# Side-chain swaps in a nanobody against a bacterial PTS EIIA protein

A histidine on a β-strand, surrounded by helices and loops, marked the site studied on a bacterial PTS EIIA type-2 domain-containing protein. The binder was a 125-residue nanobody, numbered here sequentially along its chain, as is the target. All structures and effects on binding came from computational prediction and are presumably reasonable estimates, but none was measured.

Target sequence: MKIDEILKKESVIPDLAGKNKPEVIKEMAQCLKKNNIIKNDQALFETLMEREKLGSTGIGENVAIPHGKSDEVTKIITVFARSLNGVDFESLDQKPVHFVCMVIAPAHSTGQHLKVLARISRLFKNQGLREGVLKSENSDAIYSILLEEDSKFI

Starting nanobody: QVQLVESGGGSVQAGGSLRLSCAASGRTFSSLNFAWFRQAPGKERENVAVITSSGGRPYYAESVKGRFTISRDNAKNTVYLQMNSLKPEDTAVYYCAAGNVEIILSFYKEAMSYWGQGTQVTVSS

Structure prediction before any mutation:
Amino acid sequence: MKIDEILKKESVIPDLAGKNKPEVIKEMAQCLKKNNIIKNDQALFETLMEREKLGSTGIGENVAIPHGKSDEVTKIITVFARSLNGVDFESLDQKPVHFVCMVIAPAHSTGQHLKVLARISRLFKNQGLREGVLKSENSDAIYSILLEEDSKFI
Amino acid sequence: QVQLVESGGGSVQAGGSLRLSCAASGRTFSSLNFAWFRQAPGKERENVAVITSSGGRPYYAESVKGRFTISRDNAKNTVYLQMNSLKPEDTAVYYCAAGNVEIILSFYKEAMSYWGQGTQVTVSS
């Protein structure tokens, strides 16, 4: 499943205001509400925070992949956000997070979201992508470089 | 192909320690990531800890962070879980699991390819 199938330009946040895990997850859930993709951003926030209790999705190298399920969606959707200043996401390498990719799956999903998580994890192992996203001027530039690098996967 | 056998379970008083072992036999792949999961009665199996094949930092569930330590001995093809400061809520069957997957997926039982039979840990108050 390619990134352009699950990420819309309107769901790219070019600079997060949140400074920590709860603030960022709340901000990204609110983005979905503002875009009329979900109605109950508080319930989504609570679901995502409950998943974070299993173990931080800040998996290292400035990347976090918060994720959860929602009854409000019929297909997998994502929100991508950059933090220029960095977020305390309780990352496992204890470094700030600059790239947050939130993944929301339908409540009945049985495994498709795992393939998306794997794809995002592999994509952000690319240091050139991480540097290019940080240097991007705006959300359109961020979206374009994400899709360009994703197109190199089969 | 790969067989996993857990050992070291048992009964202990709250505050005590146990060390679980997971011996891998057959063809052991150096690229495998290993995880410990646990399942309490009436609950879903949950991730406890993950250790990568690359020797990177292990991952721990928040409920066990600071109390449990996962390690691996590649010469013996064995993974360990040192469990300190045990609490009654740690009572569960503990399972060793392995797979060649992205680290983010090692938290999910559905992504693991190989499983041990489980070993019971009981912590009394």

In the starting model, the nanobody's CDR3 loop lay against that histidine, target H67, and the nearby helices, while CDR2 reached the target loop carrying L92. Each variant was built on the best design available at the time, called the reference, and compared with it.

## CDR3 at target H67 and K125

Engineered into the starting design, the CDR3 swap Y108R was predicted to loosen binding sharply. The tyrosine had formed hydrogen bonds with target R51 and H67 and rested against H67 and L114. The variant could not be placed reliably on the target. Arginine probably suited the spot poorly because it removed the aromatic ring and brought positive charge toward R51.

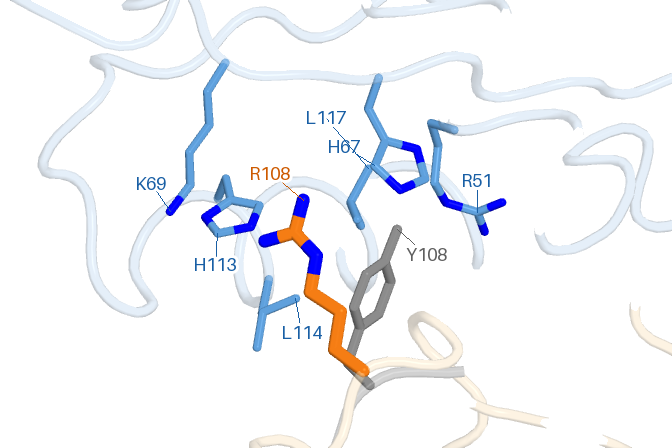
Y108R, laid onto the reference pose near target R51, H67 and L114, with the old side chain gray, the new one orange and target residues blue. These views use one predicted model apiece and draw its polar contacts as dashes; the text counts only contacts that most of the models share.

Carrying E102R and F107Y, both in CDR3, the modelled complex appeared far less stable than the reference and had no dependable pose. Binder E102 had lain along target A118, S121 and R122, with a hydrogen bond to S121 and a salt bridge to K125, whereas F107 only grazed target R51 and S56. Charge reversal beside R122 and K125 was a plausible cause, although the swaps were not separated.

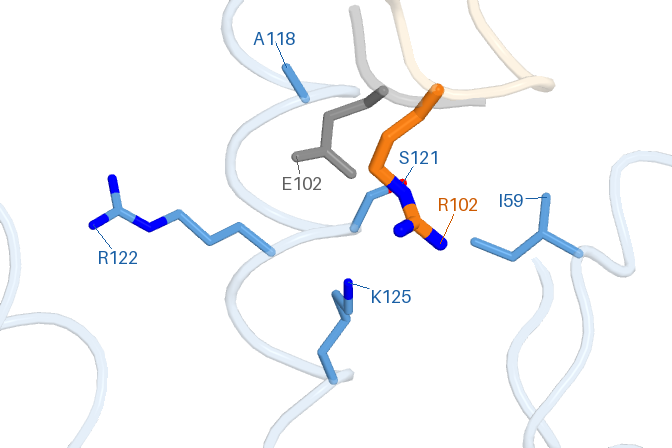
E102R near target A118, S121, R122 and K125.

Y108L likely disfavored complex formation, and strongly so, leaving the binding geometry uncertain. Leucine kept a hydrophobic side chain for target L114 but could not hydrogen-bond to R51 or H67 as tyrosine had. Hydrophobicity alone therefore seemed insufficient here.

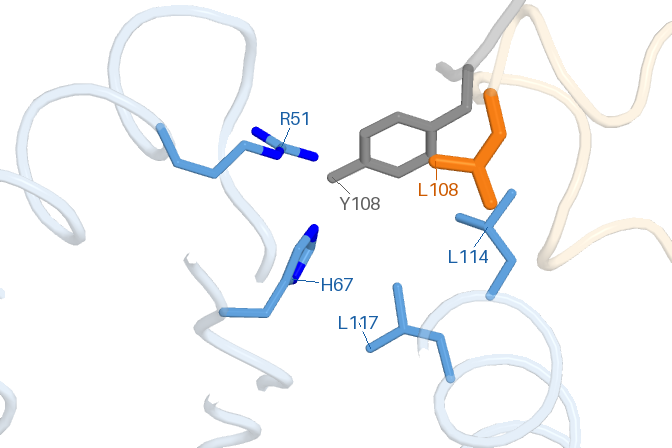
Y108L, laid onto the reference pose near target R51, H67, L114 and L117.

When F107L and Y108D were introduced together, predicted binding weakened greatly, and no reliable pose emerged. Aspartate could in principle pair with target R51, but it is much shorter than tyrosine and offers no ring to H67 or L114. The light contact of binder F107 with target R51 and S56 was altered too, so the loss could not be assigned to either swap.

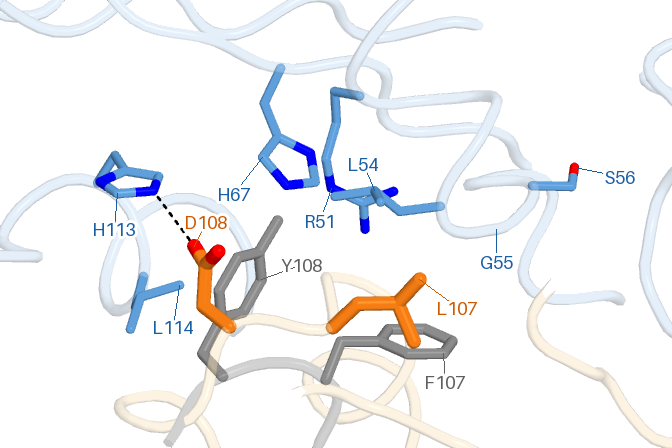
F107L and Y108D near target R51, S56, H67 and L114.

With E102M installed, the nanobody was predicted to be a far inferior binder, with no well-defined placement. Methionine is about as long as glutamate but can neither form the salt bridge to target K125 nor readily replace the hydrogen bond to S121. This single swap suggested that the carboxylate mattered, beyond the space that the side chain filled.

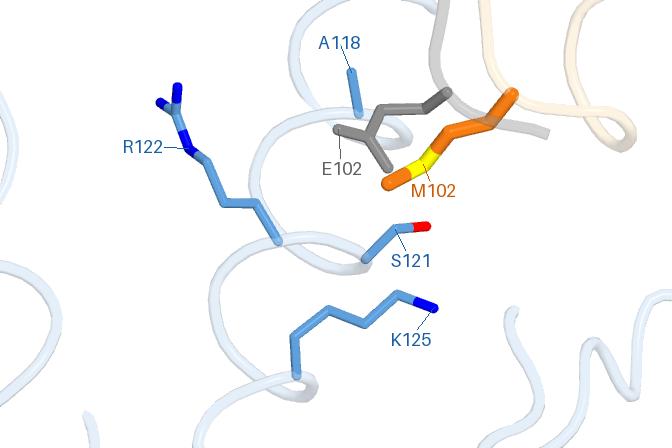
E102M near target A118, S121, R122 and K125.

## The target's L92 loop and the surroundings of H67

The CDR2 swap Y59H roughly preserved predicted binding. Tyrosine had leaned on target L92. Histidine kept that contact, reached target G55 and formed a hydrogen bond to the backbone of target S56, while binder E62 came against target K53. The added contacts brought no clear advantage, and the starting design remained the reference.

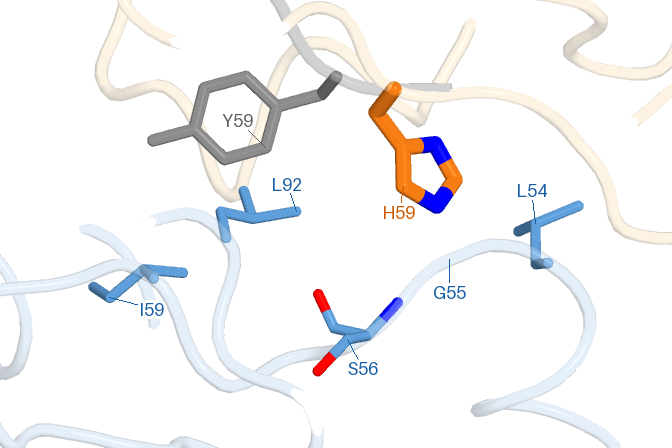
Y59H near target G55, S56 and L92.

With I104Y in CDR3, the computed complex appeared much less stable than the reference. The isoleucine had nestled among target T57, I59, H67 and L117, and the variant found no convincing pose. This largely nonpolar pocket presumably fitted a compact branched side chain better than a long ring ending in a hydroxyl.

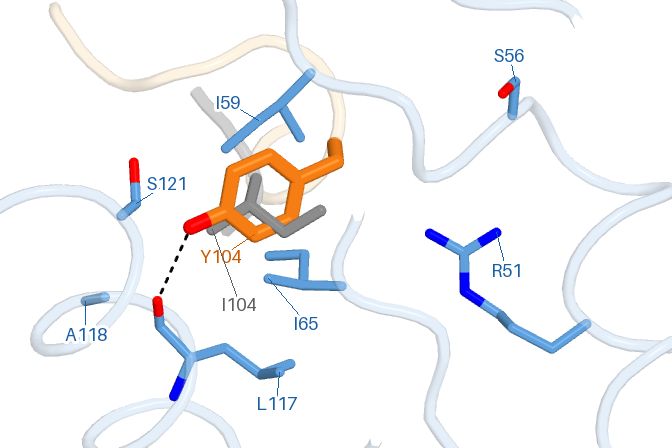
I104Y near target I59, I65, L117 and A118.

Y108F likely disfavored complex formation, though less severely than the earlier swaps at this position. Phenylalanine stayed against target H67 and L114 and also met L117, but the hydrogen bonds to R51 and H67 disappeared. Because the swap removed only a hydroxyl, it suggested a division of labor: the ring helped seat the loop, and the hydroxyl added polar interactions that extra nonpolar contact did not replace.

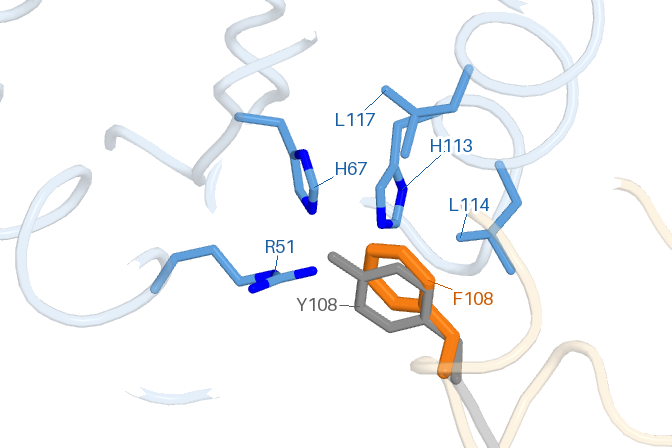
Y108F near target R51, H67, L114 and L117.

When F107L was introduced alone, binding was expected to weaken. Phenylalanine had brushed target R51 and S56, and leucine brushed only R51. Such faint contacts did not readily explain the result, although the ring may have helped to shape CDR3. The loss was smaller than with F107L and Y108D together, implying that the aspartate had added a cost of its own.

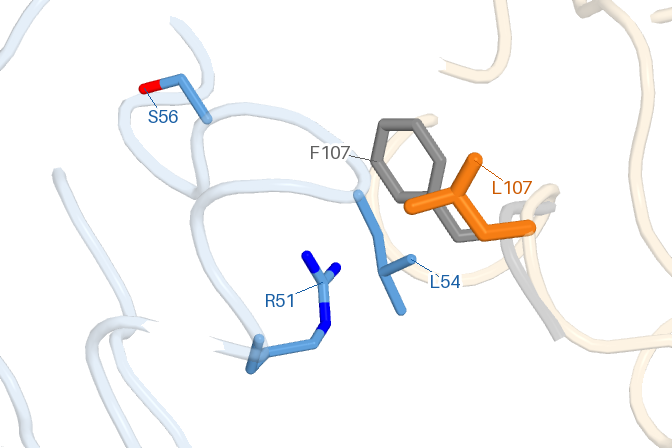
F107L near target R51, L54 and S56.

## The center and rim of the interface

With R57N in CDR2 and F107E in CDR3, the design was predicted to be a much poorer binder and could not be positioned with confidence. Both original residues had been at the rim, binder R57 just reaching target L92 and F107 just reaching target R51 and S56. Any attraction between glutamate and R51 apparently failed to compensate for what was lost, but the share of each swap remained unknown.

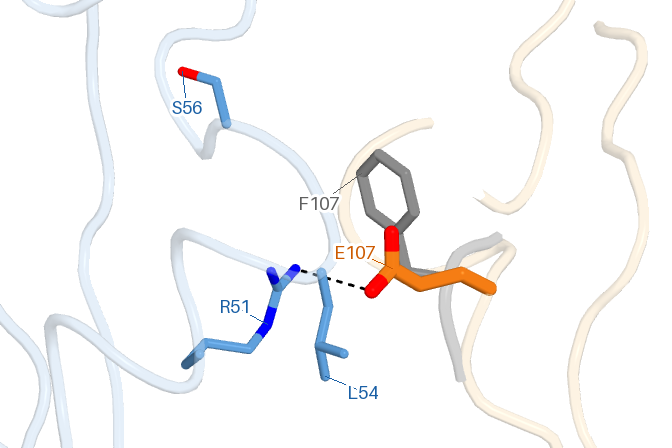
F107E near target R51, L54 and S56.

Engineered into CDR3, E102D and I103G loosened predicted binding greatly and left the pose unresolved. Aspartate retained the negative charge with a shorter reach, which may have strained the links to target S121 and K125. Binder I103 had made no persistent target contact, but glycine could have made the loop more flexible. Either effect might have been responsible.

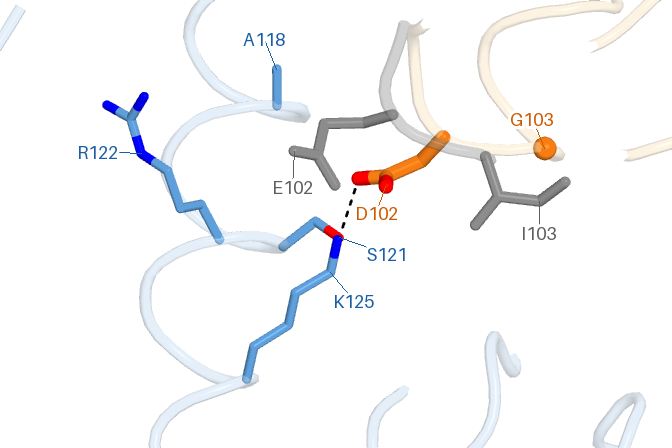
E102D and I103G near target A118, S121, R122 and K125.

Carrying R57Y and I104Y, the modelled complex appeared far less stable than the reference, again without a trustworthy pose. I104Y, in the pocket lined by target T57, I59, H67 and L117, had already produced a large loss alone. The variant therefore showed only that tyrosine at binder position 57, near target L92, did not rescue it.

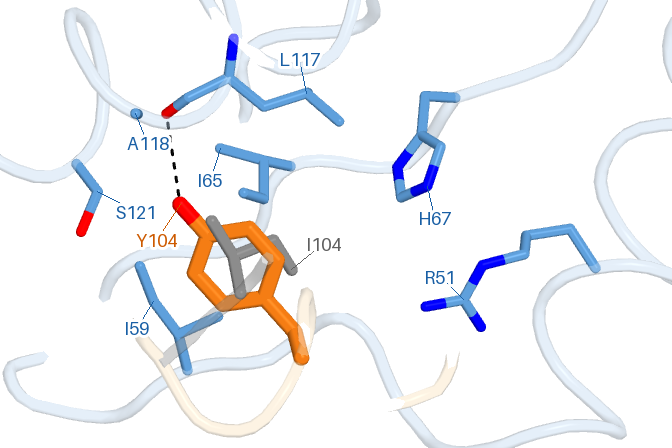
I104Y near target I59, H67, L117 and A118.

Y108N likely disfavored complex formation by a wide margin, and its placement was uncertain. Asparagine can form hydrogen bonds, but it was probably too short to span target R51, H67 and L114 as tyrosine had. Polarity without the ring fared no better than the hydrophobicity of leucine.

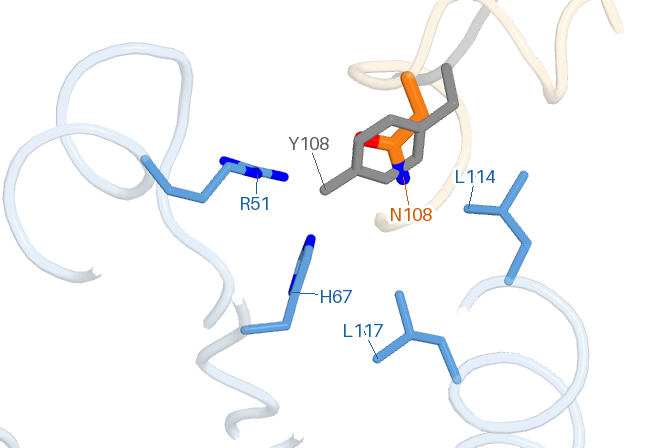
Y108N near target R51, H67, L114 and L117.

When I104N and F107G were introduced, computed binding weakened markedly, and no credible arrangement was found. Asparagine put a polar amide where isoleucine had met target I59 and L117, and glycine removed the ring near target R51 and S56. Both changes were plausible liabilities, and their effects could not be separated.

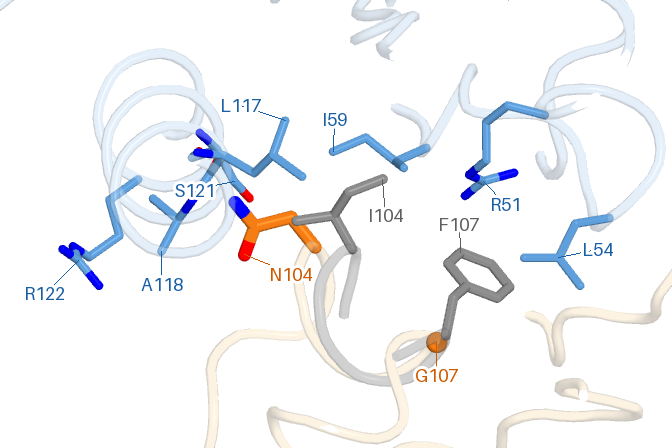
I104N and F107G, laid onto the reference pose near target R51, L54, I59 and L117.

## CDR2 against the target's G55 and L92 loops

With R57H in CDR2 and M112L in CDR3, the nanobody was predicted to be a superior binder, and it became the reference. Histidine settled against target L92, which arginine had only skimmed, while binder position 112 had no lasting target contact before or after. A flat ring may have suited the leucine better than a flexible, charged chain, but an indirect contribution from M112L could not be excluded.

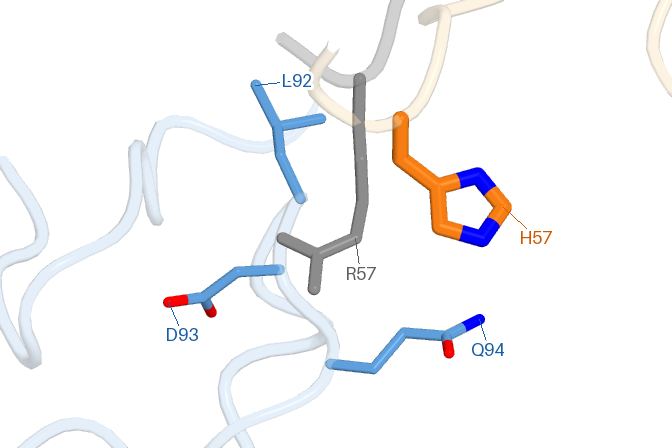
R57H near target L92, D93 and Q94.

Engineered into this new reference, Y59T tightened predicted binding and was also carried forward. In that background, the tyrosine had contacted target L54, G55 and L92 and hydrogen-bonded to the backbone of L54 and G55. Threonine kept only the contacts with G55 and L92, but binder H57 gained a backbone-to-backbone hydrogen bond with target L92. The smaller side chain may have let CDR2 seat more favorably against that loop, outweighing the bonds it gave up.

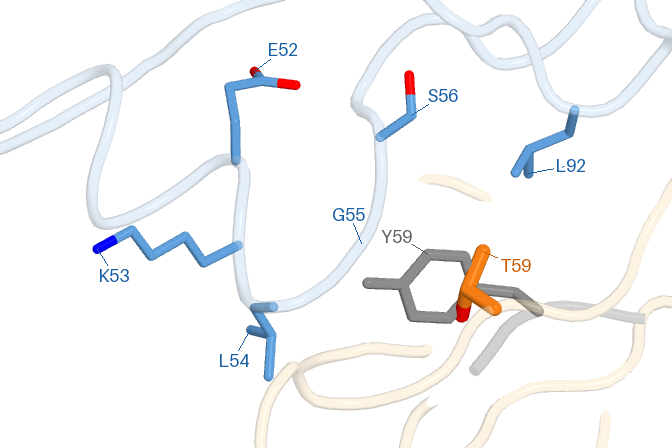
Y59T near target L54, G55 and L92.

Carrying G56M in addition, the modelled complex appeared more stable than the reference, which it then replaced. Glycine at this CDR2 position had made only glancing contact with target L92. Methionine extended across target I59, G60, L92 and D93. Its flexible, nonpolar side chain probably covered surface between the two target loops that glycine had left unused.

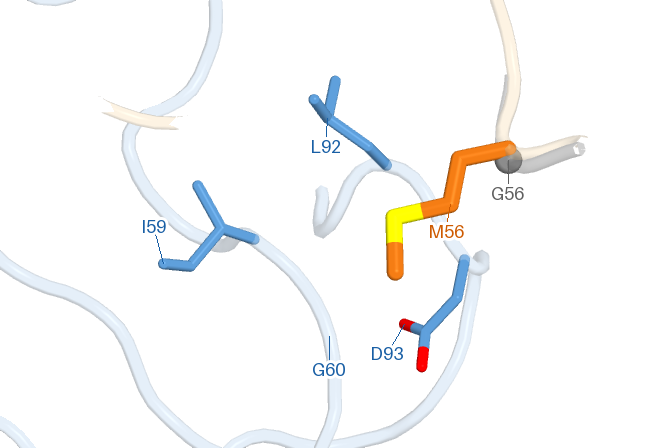
G56M near target I59, G60, L92 and D93.

## CDR3 beside target R51 and L54

F107V and Y108R together likely disfavored complex formation strongly, and the variant lacked a reliable pose. In the current reference, binder F107 lay against target L54 and G55, while Y108 contacted target R51, H67 and L114 and hydrogen-bonded to R51 and H67. The swaps removed both rings. Y108R had been very costly alone in the starting design, so the effect of valine was unclear, and the remodelled CDR2 evidently did not offset the pair.

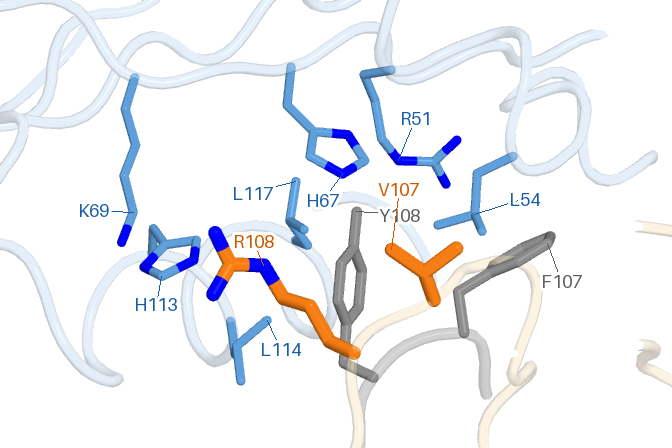
Y108R and F107V, laid onto the reference pose near target R51, L54, H67 and L114.

## The interface as a whole

The best design carried G56M, R57H, Y59T and M112L. It was predicted to bind far better than the starting nanobody, and its interface was modelled with confidence.

Final nanobody: QVQLVESGGGSVQAGGSLRLSCAASGRTFSSLNFAWFRQAPGKERENVAVITSSGMHPTYAESVKGRFTISRDNAKNTVYLQMNSLKPEDTAVYYCAAGNVEIILSFYKEALSYWGQGTQVTVSS

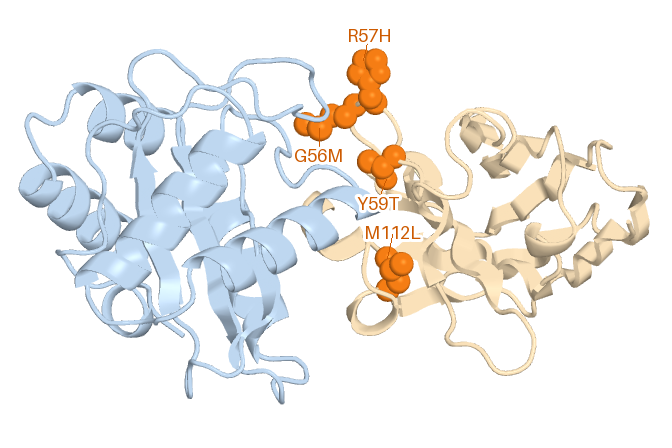
The final complex, with the target pale blue, the binder pale orange and the side chains that differ from the start shown as orange spheres.

The predictions favored keeping the original CDR3 anchors. Binder position 108 called for tyrosine, with a ring against target H67 and L114 and a hydroxyl for R51 and H67. Position 102 was best served by glutamate, which reached target S121 and K125, and position 104 by a compact hydrophobe among target T57, I59, H67 and L117. Phenylalanine was preferred at position 107, beside target L54 and G55. Binder I103, L105 and framework N47 added contacts with target I59, L114 and A118, and L54, respectively, although none was tested alone.

In CDR2, the predictions favored close coverage of the target's loops. That meant methionine at binder position 56 over target I59 and L92, and a small threonine at position 59 beside target G55. Histidine at position 57, introduced only together with M112L, lay against target L92 and Q94, hydrogen-bonding to Q94 and to the L92 backbone.

The models argued against removing the ring or hydroxyl of binder Y108, neutralizing E102, putting a bulky aromatic at position 104 or trading F107 for leucine. On evidence from paired swaps only, they also discouraged a positive or shorter side chain at position 102 and a polar one at position 104.